# Substitutions in a nanobody against a DUF4890 protein

The target was a DUF4890 domain-containing protein from Chryseobacterium sp. CH21.

Target sequence: MSCSGDKKKGIDYNKFKTEVKLTAEQEKSFNEITAKYQQLQEQNFQAAKAQGGNMDRVALGIKNEELRAQQSIEMATVLDAPQMEKFNKFIDEIPEKDRDMTMHC

Starting nanobody, numbered sequentially along the chain: QVQLQESGGGLVQPGGSLRLSCAASGSISSNSYMGWYRQVPGKERELVATIKPYGGTAFADSARGRFTISRGNAKNTVYLQMNNLKPEDTAVYYCWSLDTSPPPSETWGQGTQVTVSS

The predicted pose of the binder on its target:
Amino acid sequence: MSCSGDKKKGIDYNKFKTEVKLTAEQEKSFNEITAKYQQLQEQNFQAAKAQGGNMDRVALGIKNEELRAQQSIEMATVLDAPQMEKFNKFIDEIPEKDRDMTMHC
Amino acid sequence: QVQLQESGGGLVQPGGSLRLSCAASGSISSNSYMGWYRQVPGKERELVATIKPYGGTAFADSARGRFTISRGNAKNTVYLQMNNLKPEDTAVYYCWSLDTSPPPSETWGQGTQVTVSS
């Protein structure tokens, strides 16, 4: 089975945005922050892949958890406290496979 | 604002166990990570284990299967149980907390030395 070029790695934030109403300014910053951290996770994945084609998924997993923590720091400068609570809950409730840079088909 | 104090470090033989404790001086918010980093001189700190805000845990590959992380009853204490210790686990271990409530804050303990040597 081949995955469409439109299928995405990482977390689908549209579910969060459906539940939490963001202002236009919040949404712009939210999109910039989430895109930044998806790119950083992709860079970690590509760097691991380039080191001989093997990827240490466990070591990549902890690095991605550090990135998610840093993302939450930046997100806290944009979202208010109730929104941050929902954001962290949303992230923690997603299965580990869906949070990492993996293909979803 | 919150202060973290580690205890339980020391010298242990390979294959031994240690239990690190970290006590916070006050309440830890529900939007907080708590966990442990370690640092070998001349290298950057690395995340060893964490409890995420809603209870999930994560471990470095070197710690998986040997270390466990838990919270105390009052939830202002976190423990790192380290089993089957190896010389490469020798480091200063830092308790770490990150409150992601606006405004976010990050707190570090003073560190406790763990030395694994025969």

All structures and changes in binding described here came from prediction, not measurement.

## Step 1: p.Lys52Arg

Consider p.Lys52Arg, which left predicted binding about the same. In the binder's CDR2, Lys52 had formed a salt bridge with target Glu65, close to the like charge of target Arg99. Arginine kept that bridge and added another to target Asp92, but no longer packed against Glu65. The starting design remained the current lead.

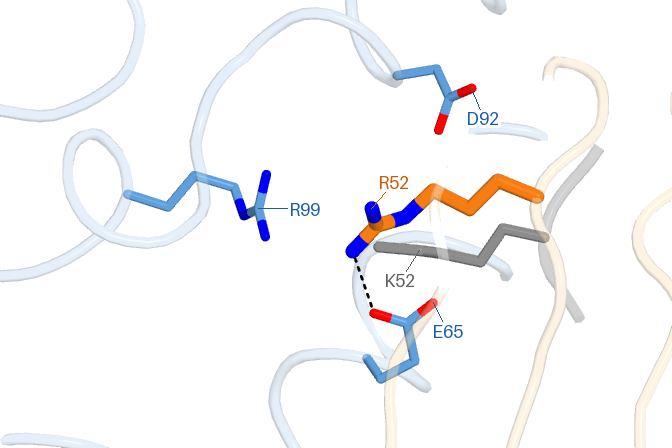
The p.Lys52Arg site, with the old side chain in gray, the new one in orange and target Glu65, Asp92 and Arg99 in blue. In every panel, a dashed line is a polar contact in that particular model; a bond that most other predictions lack is treated as absent in the text.

## Step 2: p.Tyr54Arg

The p.Tyr54Arg substitution, when compared with the current lead, produced looser predicted binding. Tyr54 in CDR2 had rested against target Asn88, Lys89 and Asp92, with a backbone hydrogen bond to the last. The variant could not be placed reliably, perhaps because a positive charge was unwelcome beside Lys89.

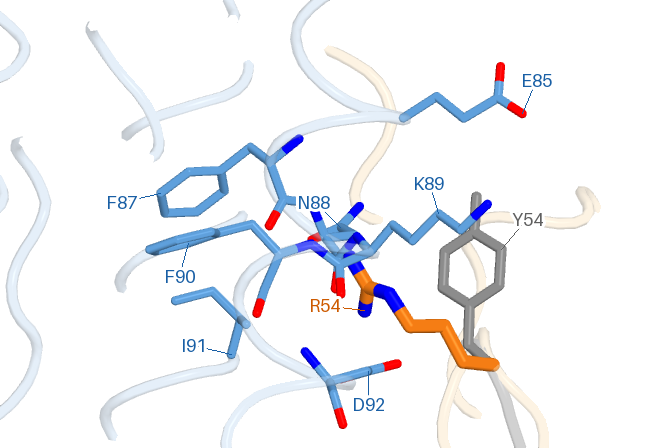
The p.Tyr54Arg variant laid onto the earlier design's pose, near target Asn88, Lys89 and Asp92.

## Step 3: p.Pro102Ile

Binding was modelled for p.Pro102Ile, and the result was a large loss relative to the current lead. Pro102 in CDR3 had nestled against target Ala76, Asp80, Ala81 and Met84. Isoleucine gave no dependable complex, suggesting that hydrophobicity could not replace the compact ring or its restraint on the loop.

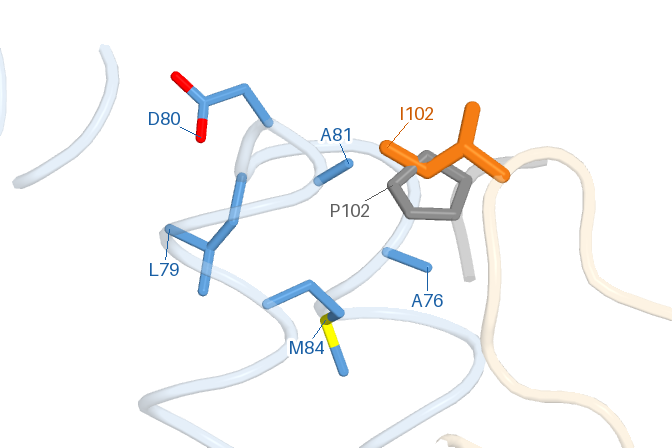
The p.Pro102Ile site with target Ala76, Asp80, Ala81 and Met84.

## Step 4: p.Asn31Asp

Consider p.Asn31Asp, which greatly worsened predicted binding. Asn31 in CDR1 had made a hydrogen bond to target Asn88, whereas the variant found no convincing position. Aspartate has a similar shape, so the likely cause was its negative charge or the loss of the amide as a hydrogen bond donor.

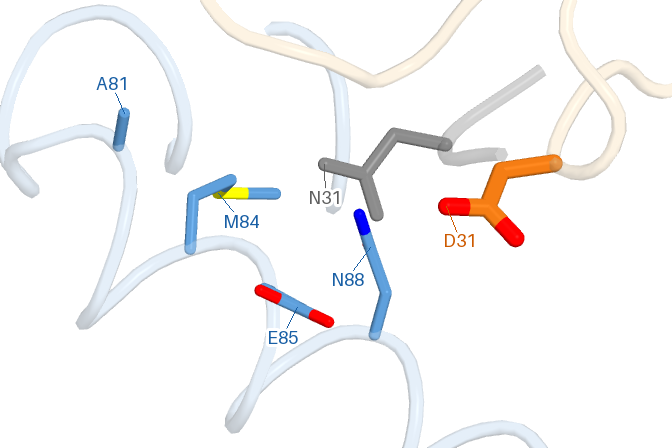
The p.Asn31Asp site with target Met84, Glu85 and Asn88.

## Step 5: p.Ser101Ala

Compared with the current lead, p.Ser101Ala produced far looser computed binding. Ser101 in CDR3 had only grazed target Ala76, yet removing its hydroxyl left the binder's placement uncertain. So slight a contact did not explain the loss.

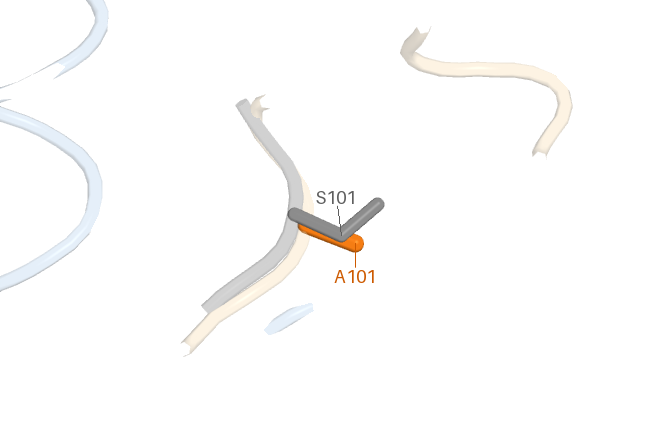
The p.Ser101Ala site, with no target residue near enough to be drawn.

## Step 6: p.Leu98Phe

For p.Leu98Phe, the predicted result was a large loss of binding. Leu98 in CDR3 had packed against Ala69 and Ile73, one helical turn apart on the target. No reliable complex emerged with phenylalanine, whose broad, rigid ring may have fitted this hydrophobic patch poorly.

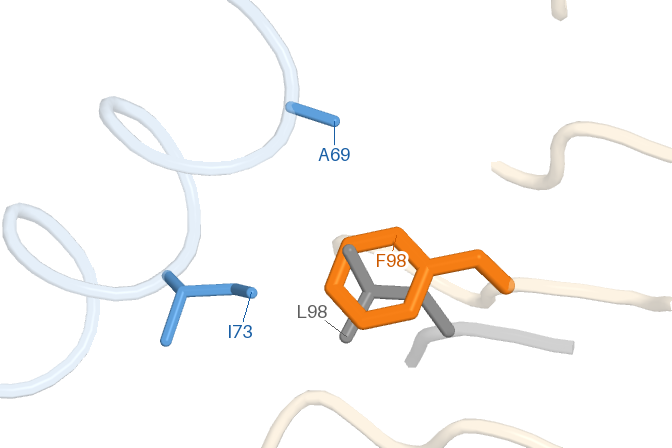
The p.Leu98Phe site with target Ala69 and Ile73.

## Step 7: p.Lys52Asn

Take p.Lys52Asn, which sharply weakened predicted binding. The CDR2 lysine had paired with target Glu65, and without it the binder had no well-defined placement. Asparagine, being short and neutral, presumably could not replace the salt bridge that both lysine and arginine had supplied.

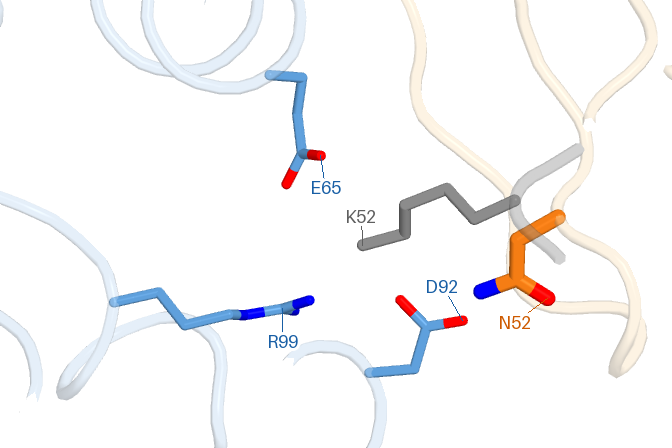
The p.Lys52Asn variant laid onto the earlier design's pose, with target Glu65, Asp92 and Arg99.

## Step 8: p.Tyr33Asp

Set against the current lead, p.Tyr33Asp produced looser modelled binding. Tyr33 in CDR1 had lain against target Ala69, while the variant's contacts could not be established. A small carboxylate was probably a poor partner for that nonpolar surface, since a charge is costly to remove from water.

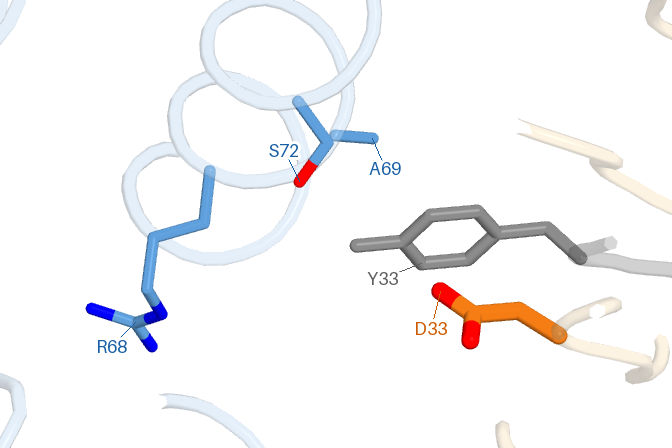
The p.Tyr33Asp site with target Arg68, Ala69 and Ser72.

## Step 9: p.Pro104Val

Binding was computed for p.Pro104Val, and the result was a heavy loss. Pro104 in CDR3 had sat against target Ile73 and Ala76, and valine yielded no trustworthy arrangement. Because the two residues are nonpolar and similar in size, proline's hold on the backbone may have been what mattered.

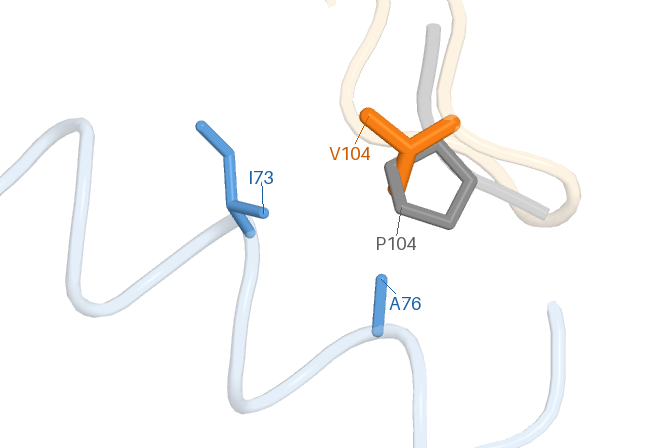
The p.Pro104Val site with target Ile73 and Ala76.

## Step 10: p.Tyr33Trp

Consider p.Tyr33Trp, which improved predicted binding. Where tyrosine had met only target Ala69, the larger indole also covered target Glu65 and Arg68. In the binder's CDR2, Lys52 shifted its packing from Glu65 to target Asp92, and Gly55 and Gly56 gained backbone hydrogen bonds to that aspartate. Broader coverage of the helix and a better seated CDR2 plausibly both contributed. This variant became the current lead.

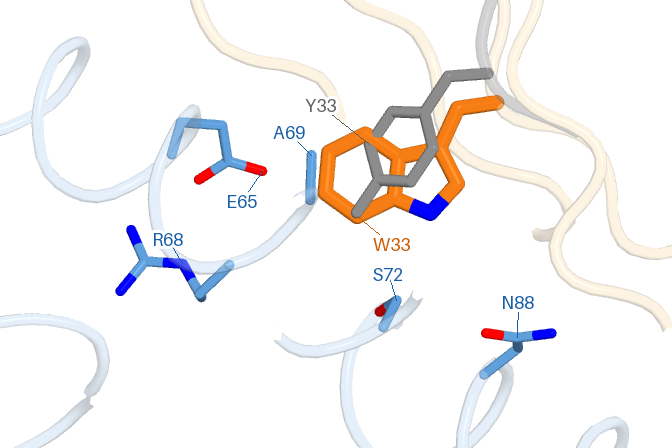
The p.Tyr33Trp site with target Glu65, Arg68 and Ala69.

## Step 11: p.Trp96Leu

The p.Trp96Leu substitution, when compared with the current lead, produced roughly equivalent predicted binding. Trp96 in CDR3 had merely brushed target Ala69, and leucine made no lasting contact. Changes elsewhere may have cancelled out: among them, binder Lys52 gained a salt bridge to target Asp92, while binder Trp33 lost its packing against target Arg68. Trp96 was retained.

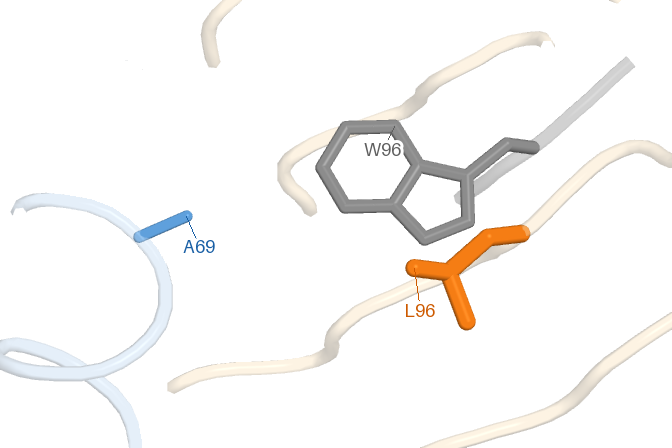
The p.Trp96Leu site with target Ala69.

## Step 12: p.Ser101Thr

Binding was modelled for p.Ser101Thr, and the result was a gain over the current lead. Neither residue held a steady contact with the target. However, binder Pro53, Thr100 and Pro104 gained packing against target Asn88, Met84 and Thr77, respectively, while binder Thr57 lost a backbone hydrogen bond to target Arg99. Threonine keeps the hydroxyl that alanine lacked and adds a branch, so it may have helped to shape CDR3. It was carried forward alongside Trp33.

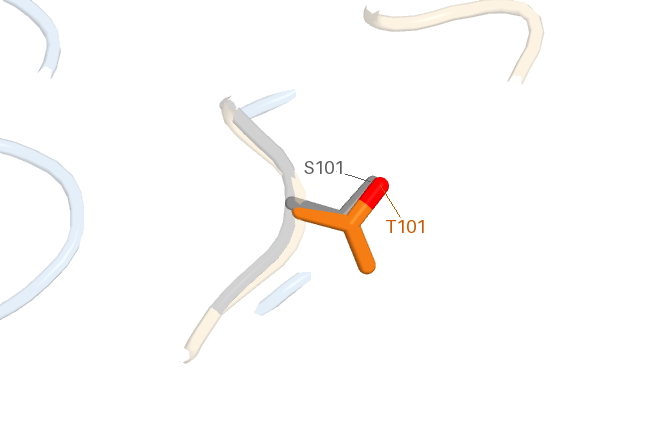
The p.Ser101Thr site, with no target residue close enough to appear.

## Step 13: p.Lys52Ser

Take p.Lys52Ser, which greatly worsened computed binding. Lys52 had bridged to target Glu65 and packed against target Asp92, whereas the serine variant had no credible placement. As with asparagine, the result suggested that these acidic residues called for a long, positively charged partner.

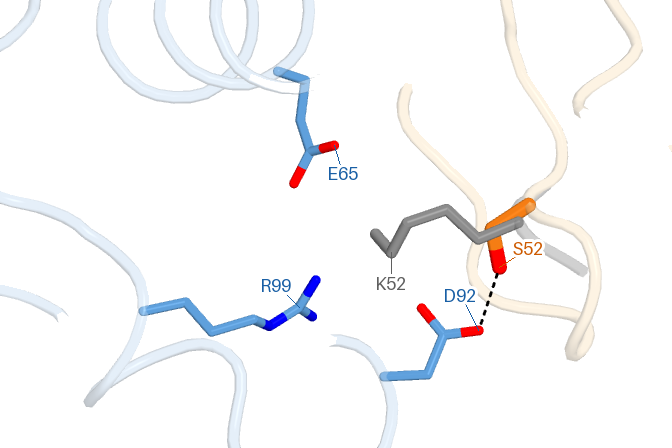
The p.Lys52Ser site with target Glu65, Asp92 and Arg99.

## Step 14: p.Tyr54Asn

Relative to the current lead, p.Tyr54Asn produced much looser predicted binding. Tyrosine had spanned target Asn88, Lys89 and Asp92, but asparagine scarcely reached Asp92. Binder Asn31 and Pro53 also lost their contacts with Asn88, and binder Lys52 exchanged packing against Asp92 for a salt bridge. The small polar side chain apparently offered too little surface to keep this region seated.

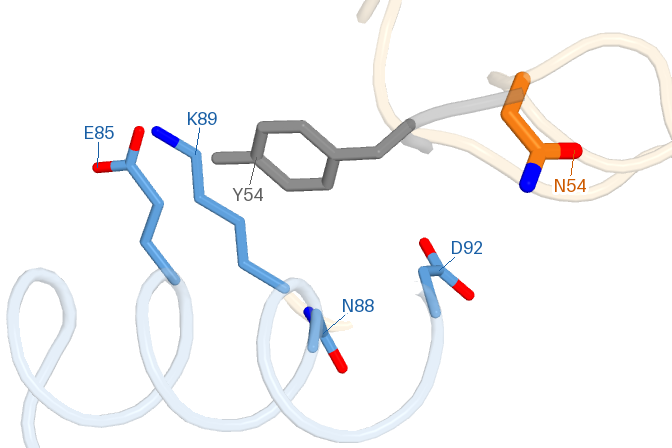
The p.Tyr54Asn site with target Asn88, Lys89 and Asp92.

## Step 15: p.Leu98Phe

Binding was examined for p.Leu98Phe, now in a binder carrying Trp33 and Thr101, and the prediction was again a large loss. Leucine's packing against target Ala69 and Ile73 gave way to an unresolved complex. The repetition strengthened the inference that the aromatic ring suited this site poorly.

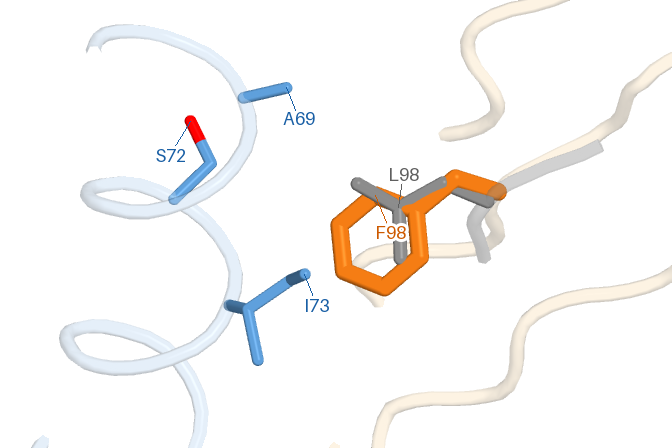
The p.Leu98Phe site with target Ala69, Ser72 and Ile73.

## Step 16: p.Tyr54Leu

Consider p.Tyr54Leu, which strengthened predicted binding. Leucine preserved the packing against target Asn88, Lys89 and Asp92, along with the backbone hydrogen bond to Asp92. Elsewhere, binder Arg64 lost a salt bridge to target Glu96, so the contacts did not explain the gain. Taken with the arginine and asparagine variants, the result suggested a need for uncharged, hydrophobic bulk that did not have to be aromatic. Leu54 joined the current lead.

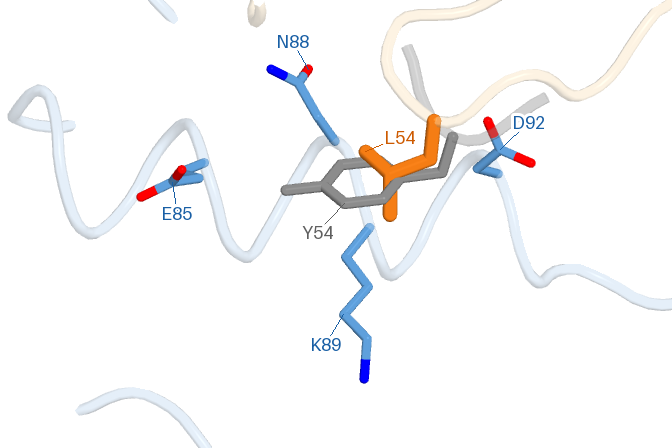
The p.Tyr54Leu site with target Asn88, Lys89 and Asp92.

## Step 17: p.Pro53Thr

Compared with the current lead, p.Pro53Thr produced looser modelled binding. Pro53 in CDR2 had leaned on target Asn88, whereas threonine made no persistent contact. Although some contacts appeared elsewhere, binder Leu54 and Gly55 lost their backbone hydrogen bonds to target Asp92, and binder Tyr37 lost its hydrogen bond to target Glu66. Proline had probably held the loop in a shape suited to Asp92.

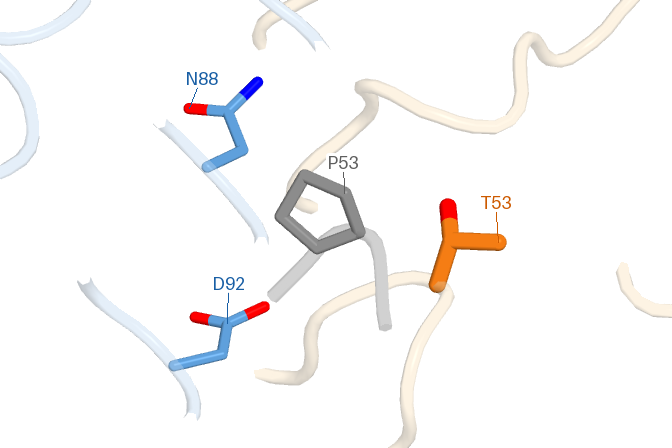
The p.Pro53Thr site with target Asn88 and Asp92.

## Step 18: p.Trp33Val

For p.Trp33Val, the computed result was a large loss of binding. Trp33 had covered target Arg68 and Ala69, and with valine the binder could not be positioned with confidence. Together with the aspartate variant, this pointed to a need for a broad aromatic surface at this CDR1 position.

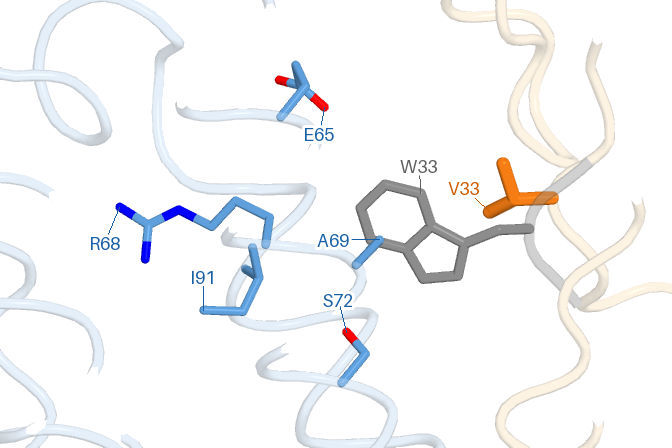
The p.Trp33Val site with target Glu65, Arg68 and Ala69.

## The resulting design: p.Tyr33Trp/p.Tyr54Leu/p.Ser101Thr

The best design overall carried p.Tyr33Trp/p.Tyr54Leu/p.Ser101Thr. It was predicted to bind far better than the starting nanobody, and its interface was modelled with confidence.

Final sequence: QVQLQESGGGLVQPGGSLRLSCAASGSISSNSWMGWYRQVPGKERELVATIKPLGGTAFADSARGRFTISRGNAKNTVYLQMNNLKPEDTAVYYCWSLDTTPPPSETWGQGTQVTVSS

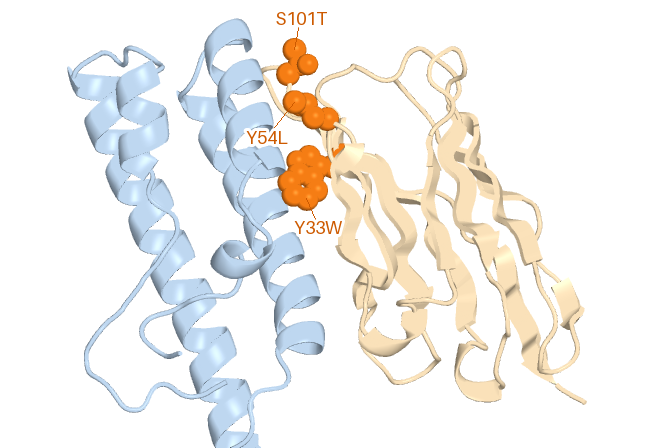
The whole final complex, with the target in pale blue, the binder in pale orange and the side chains that differ from the start as orange spheres.

## What the predictions favored

Along the target's helical stretch from Glu65 to Thr77, the predictions favored closely fitted nonpolar side chains on the binder: a broad tryptophan at position 33 over Arg68 and Ala69, and leucine rather than phenylalanine at 98 against Ala69 and Ile73. In CDR3 they favored prolines at 102 and 104 and a hydroxyl-bearing residue at 101, preferably threonine, whose influence seemed indirect.

Around target Asn88 and Asp92, they favored a binder with a neutral amide at 31, proline at 53 and hydrophobic bulk at 54, where leucine did best. Position 52 called for lysine or arginine to pair with target Glu65. Binder Gly55, Gly56 and Thr100 and framework residues such as Tyr37 and Leu47 also met the target, but their preferences went untested, while position 96 tolerated leucine.

The changes to avoid, according to these predictions, were small side chains at binder positions 33, 52 and 54, new charges at 31, 33 and 54, an aromatic ring at 98, loss of the hydroxyl at 101, and replacement of the prolines that lay against the target.